# Side-chain swaps in a nanobody against a sulfur carrier protein

The target is the molybdopterin synthase sulfur carrier subunit from Enterocloster: MKNSIVVASPLRKFTNGESVIPVKGEQVFQVLLYLREQYPLLVETICNDDLSLKPIVTIYKDDEDISYLGGLHTELKEGERLYIVPTIAGG

The starting binder is a nanobody: QVQLQESGGGLVQPGGSLRLSCAASGSISSYDALGWYRQPPGKQREWVATIYRTGTLSYADSVKGRFAISRDNAKNTVYLQMNDLKPEDTAVYYCNAADVDVSSWGQGTQVTVSS

Predicted starting complex, target first:
């Protein structure tokens, strides 16, 4: 496993308290498929059935919101991290 | 894991059109996502468009309204229709087929938009 995803505190009840989870996938979409196998309730909570994100969460690659990259098709390089956090509504 | 080969690239003037094809060595119907990516000169590869197994389409903002992704499962081929081409569309275009465990990439086809 070359990458990890960091899960914000409100979501850790769906990962058995773990904050950093090793993941597989070359794209965010594949990481979500991997997580669905390991933590189905997490994925059900943050994603629609088609794996699109519910608006209540945001995913970052390092420090950049993936919506400004390729969305679910954002590519991951070795050593990059994903962060799942609750979306902060802009004003 | 299928083998993918892109074709249809070339030199075109601004405002012109090209249709890219991506031929697969086997069935593409079982992949969760089929997509097009591009690598502009001196830049990182970037996502362009995706067609999901369900038929849902998704596009990068920079190409919405100008590009159309499609597929023909009987021919095991993915297409990218590119209209109203601009110099910033100049890139090597790659086809991708992906599921939970596997990503297959083509070798790329060069698209150059220049006067």

The site combines the target's helical residues Phe29, Gln30, Leu33, Tyr34, Glu37 and Gly70 with its loop residues Glu26, Gln27, His73, Glu75 and Lys77. Numbering runs sequentially along each chain, without an antibody scheme.

Every structure and effect on binding here comes from computation, not experiment. Each design is compared with the parent sequence, meaning the best one so far.

## Histidine in place of Tyr52

Problem: Does CDR2 benefit from a smaller ring at position 52?

Solution: Histidine is predicted to be beneficial and joins the parent sequence. It keeps tyrosine's hydrogen bond to target His73 but loses contact with target Phe29. Binder Tyr37 trades its contact with target Glu75 for a hydrogen bond to the His73 backbone, which may explain the gain.

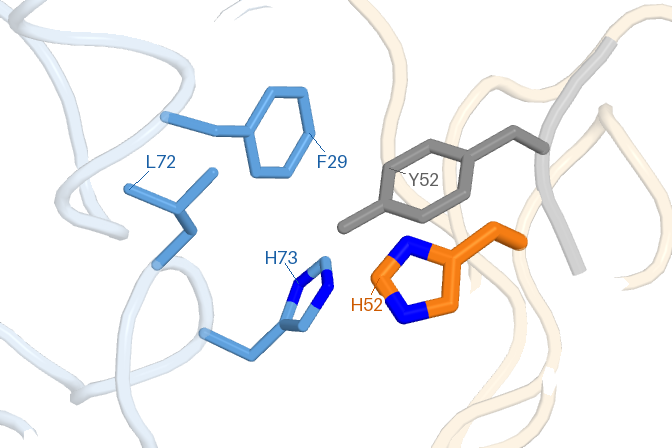
Histidine (orange) in place of Tyr52 (gray), with target Phe29, Leu72 and His73 (blue). Here and below, any dashes link polar atoms that lie close in one sampled model; the text follows the consensus of the predictions, so the two can differ.

## Aspartate in place of Asn96

Problem: What does a negative charge do at the base of CDR3?

Solution: Aspartate is predicted to be highly damaging. Asn96 hydrogen-bonds to target Gln27, whereas the variant cannot be placed reliably on the target. Losing the amide's hydrogen-bond donor is one plausible cause.

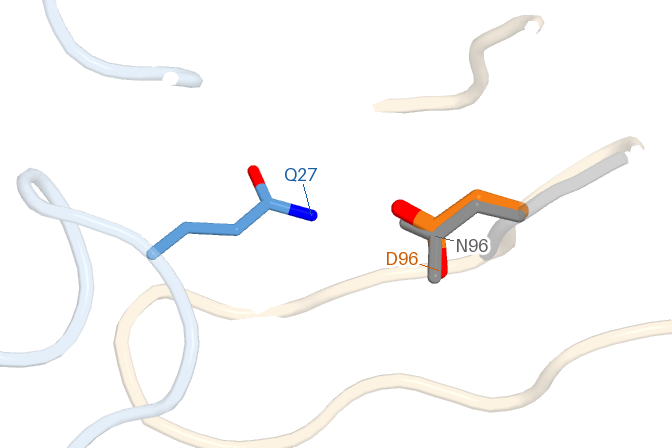
Aspartate in place of Asn96, overlaid on the parent's pose beside target Gln27.

## Glycine in place of Ala98

Problem: What happens when this CDR3 residue loses its methyl group?

Solution: The design scores far below the parent sequence. Ala98 rests against target Phe29, and with glycine no dependable binding arrangement emerges. The swap probably removes a useful nonpolar contact and loosens the loop.

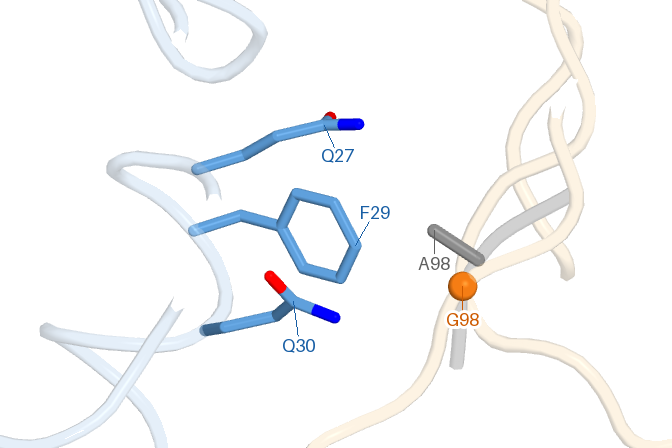
Glycine in place of Ala98, near target Gln27, Phe29 and Gln30.

## Valine in place of Asn96

Problem: Does a nonpolar side chain suit position 96?

Solution: Valine is predicted to be strongly deleterious. Its side chain cannot reproduce asparagine's hydrogen bond to target Gln27, which may be why the modelled complex becomes uncertain.

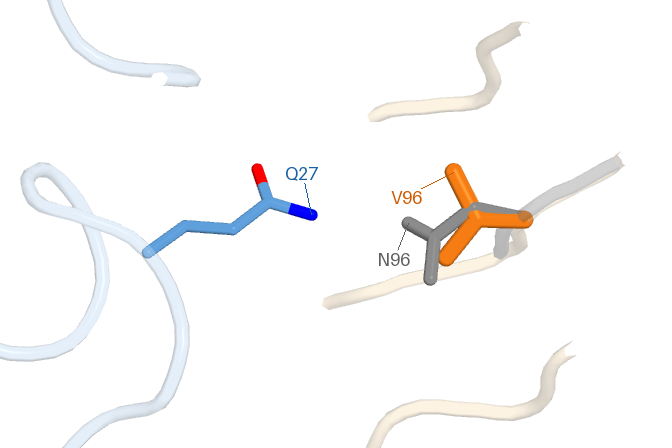
Valine in place of Asn96, overlaid on the parent's pose beside target Gln27.

## Threonine in place of Ala98

Problem: How does a branched, polar residue fare at position 98?

Solution: This design is predicted to bind much worse. Its placement is unreliable, leaving the new contacts unknown, but a hydroxyl may be unwelcome where alanine meets the ring of target Phe29.

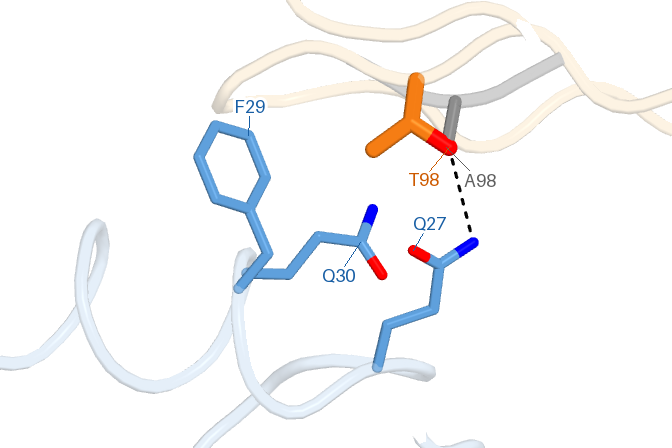
Threonine in place of Ala98, near target Gln27, Phe29 and Gln30.

## Valine in place of Ala98

Problem: How does a branched, nonpolar residue fare there?

Solution: Valine is predicted to be advantageous and is carried forward. It keeps alanine's contact with target Phe29 and also reaches target Gln30. Binder Asp32, Tyr37 and His52 pick up contacts with target Leu33, Glu75 and Phe29, respectively. Valine is shaped much like threonine, with a methyl for the hydroxyl, so this spot appears to reward nonpolar bulk.

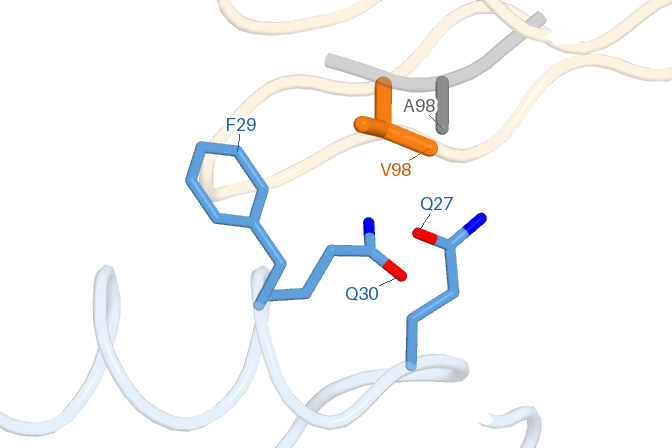
Valine in place of Ala98, near target Gln27, Phe29 and Gln30.

## Threonine in place of Asp99

Problem: What follows from removing the charge at the next CDR3 position?

Solution: The design scores above the parent sequence and replaces it. Both residues hydrogen-bond to target Gln30 through their backbone, so the contacts do not explain the improvement.

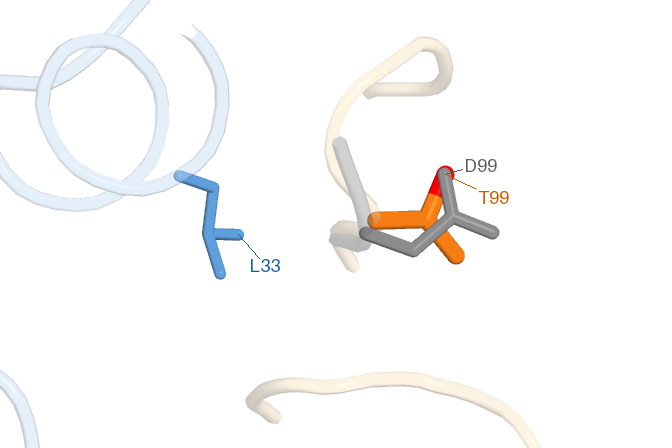
Threonine in place of Asp99, near target Leu33.

## Glycine in place of Ala33

Problem: Does this methyl group in CDR1 matter?

Solution: The swap is predicted to be neutral, and alanine stays. Ala33 lies against target Phe29, which glycine only grazes, suggesting that this contact contributes little.

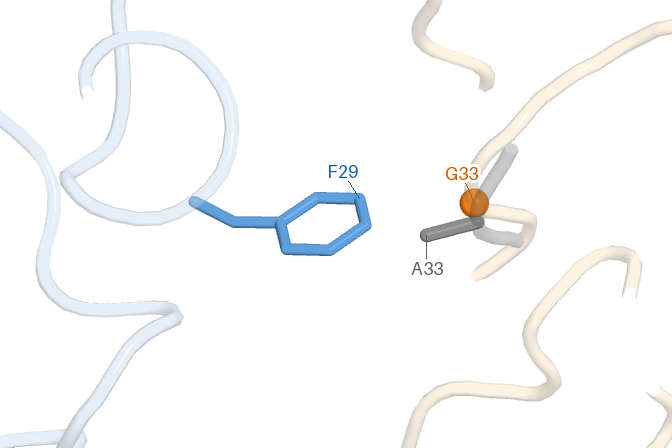
Glycine in place of Ala33, beside target Phe29.

## Histidine in place of Thr50

Problem: How does a ring fare at position 50 in CDR2?

Solution: Histidine is predicted to be very harmful. It touches target His73 just as threonine does, so the contacts offer no clear cause. The ring may fit less comfortably than a compact side chain.

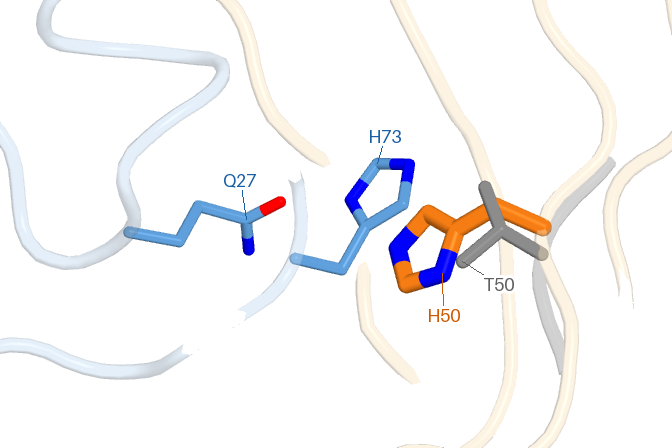
Histidine in place of Thr50, with target Gln27 and His73.

## Proline in place of Thr50

Problem: What does a small, rigid residue do at the same position?

Solution: With proline, the nanobody is predicted to bind far worse. Contact with target His73 persists, but binder Trp105 loses its hydrogen bond to target Glu26. Proline lacks a backbone NH and may disturb the strand, shifting the wider interface.

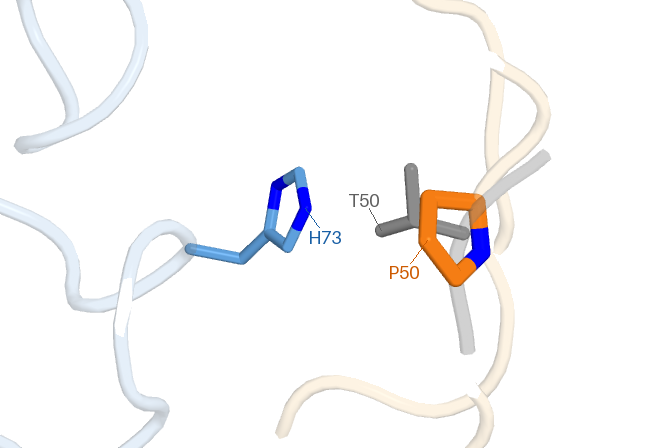
Proline in place of Thr50, beside target His73.

## Proline in place of Val100

Problem: Does CDR3 gain from a stiffer backbone here?

Solution: Proline scores far below valine. Val100 nestles against target Leu33, Tyr34 and Glu37, while proline reaches only Leu33. Reduced coverage of the helix likely accounts for some of the loss.

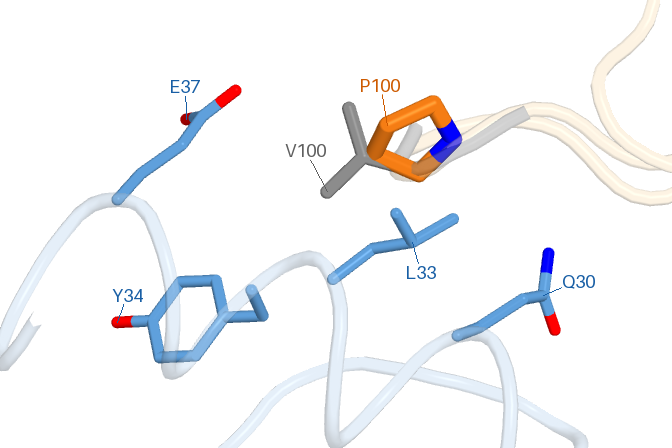
Proline in place of Val100, with target Gln30, Leu33, Tyr34 and Glu37.

## Lysine in place of Ser58

Problem: What does a long, positive side chain do in CDR2?

Solution: Lysine is predicted to be tolerated, with no real gain, so serine stays. Ser58 only brushes target His73, and lysine finds no lasting partner, as might be expected at the rim of an interface.

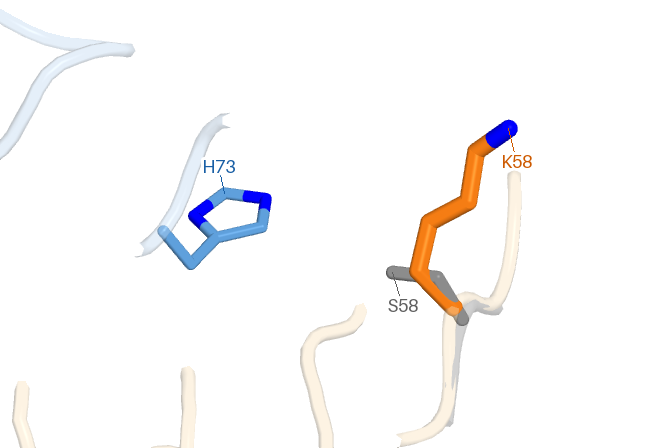
Lysine in place of Ser58, near target His73.

## Glutamine in place of Asn96

Problem: Does a longer amide suit position 96?

Solution: Glutamine is predicted to be severely damaging. The parent's hydrogen bond to target Gln27 gives way to a poorly defined complex. Alongside aspartate and valine, this suggests that both the amide and its reach matter.

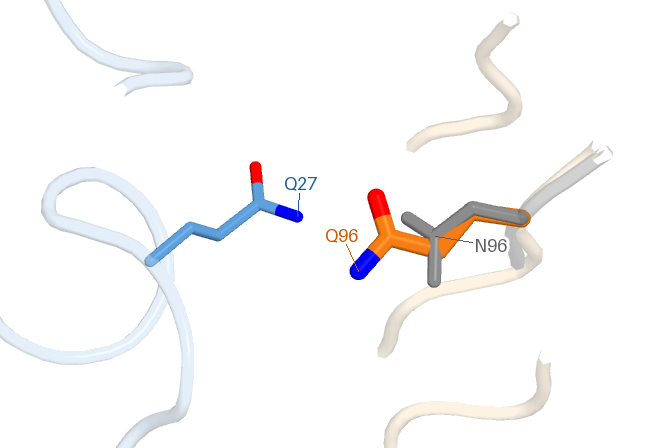
Glutamine in place of Asn96, overlaid on the parent's pose beside target Gln27.

## Glycine in place of Ser103

Problem: What happens without this side chain late in CDR3?

Solution: The design is predicted to bind much worse. Ser103 sits against target Glu26 and hydrogen-bonds to it, while the glycine variant has no convincing docked position. The hydroxyl probably helps anchor the loop to that carboxylate.

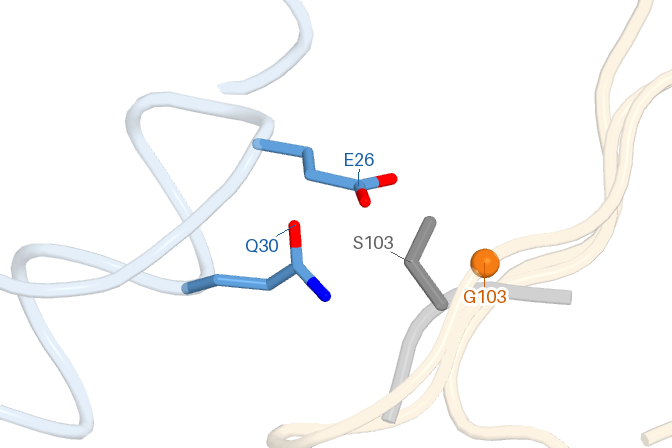
Glycine in place of Ser103, with target Glu26 and Gln30.

## Leucine in place of Thr50

Problem: Does a larger, nonpolar residue suit position 50?

Solution: Leucine is predicted to be highly deleterious. Threonine contacts target His73, but with leucine the binding geometry is unresolved. Together with histidine and proline, this hints that threonine's compact, strand-friendly shape matters here.

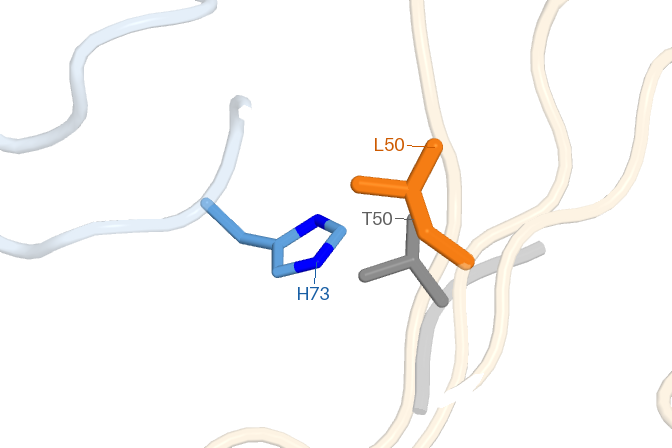
Leucine in place of Thr50, beside target His73.

## Arginine in place of Ser103

Problem: What does a positive charge do at position 103?

Solution: Arginine scores far below serine. It could in principle pair with target Glu26, serine's hydrogen-bond partner, yet no trustworthy complex emerges. Given the glycine result, the position seems to need a donor that is also small.

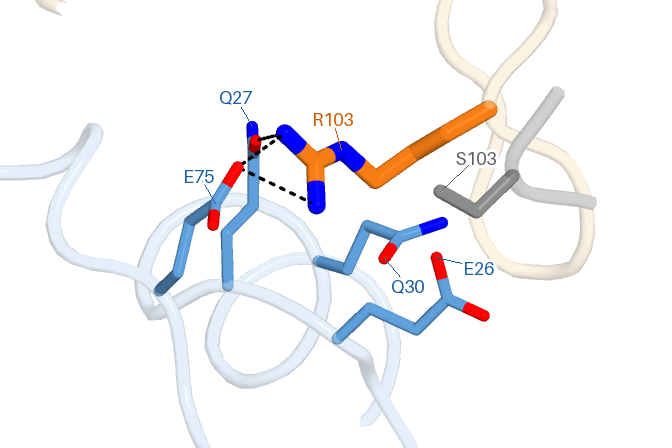
Arginine in place of Ser103, with target Glu26, Gln27, Gln30 and Glu75.

## The final design

The best design carries histidine in place of Tyr52, valine in place of Ala98 and threonine in place of Asp99: QVQLQESGGGLVQPGGSLRLSCAASGSISSYDALGWYRQPPGKQREWVATIHRTGTLSYADSVKGRFAISRDNAKNTVYLQMNDLKPEDTAVYYCNAVTVDVSSWGQGTQVTVSS

It is predicted to bind far better than the starting nanobody, with moderate confidence in the modelled interface.

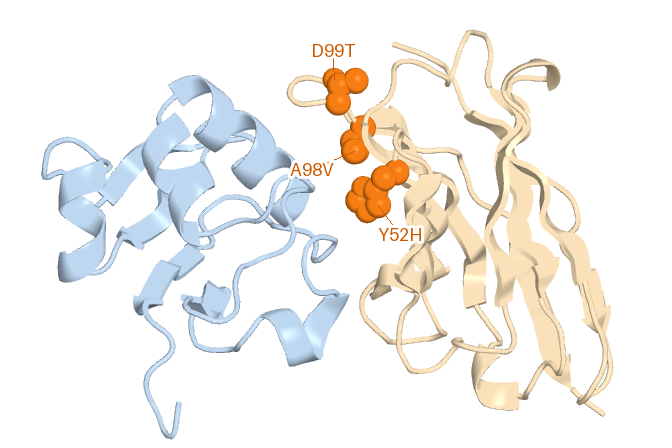
The final complex, with the target pale blue, the binder pale orange and the changed side chains as orange spheres.

## What this target wants

Along the target helix, the predictions favor compact nonpolar side chains: binder Val98 against target Phe29 and Gln30, and binder Val100 against target Leu33, Tyr34 and Glu37. Between them, position 99 bonds through its backbone and does better as threonine than as aspartate.

At the target's loops, they favor polar residues of the right size: binder Asn96 for target Gln27, binder Ser103 for target Glu26, and binder Thr50 and His52 for target His73. The framework, untested by these swaps, adds modelled hydrogen bonds from binder Tyr37, Gln44 and Trp105, packing from binder Trp47, and a salt bridge from binder Arg45 to target Glu75.

On the binder, the predictions argue against the replacements tried for Thr50, Asn96 and Ser103, against glycine or threonine at 98, and against proline at 100. Glycine at 33 and lysine at 58 are predicted to be harmless but bring no advantage.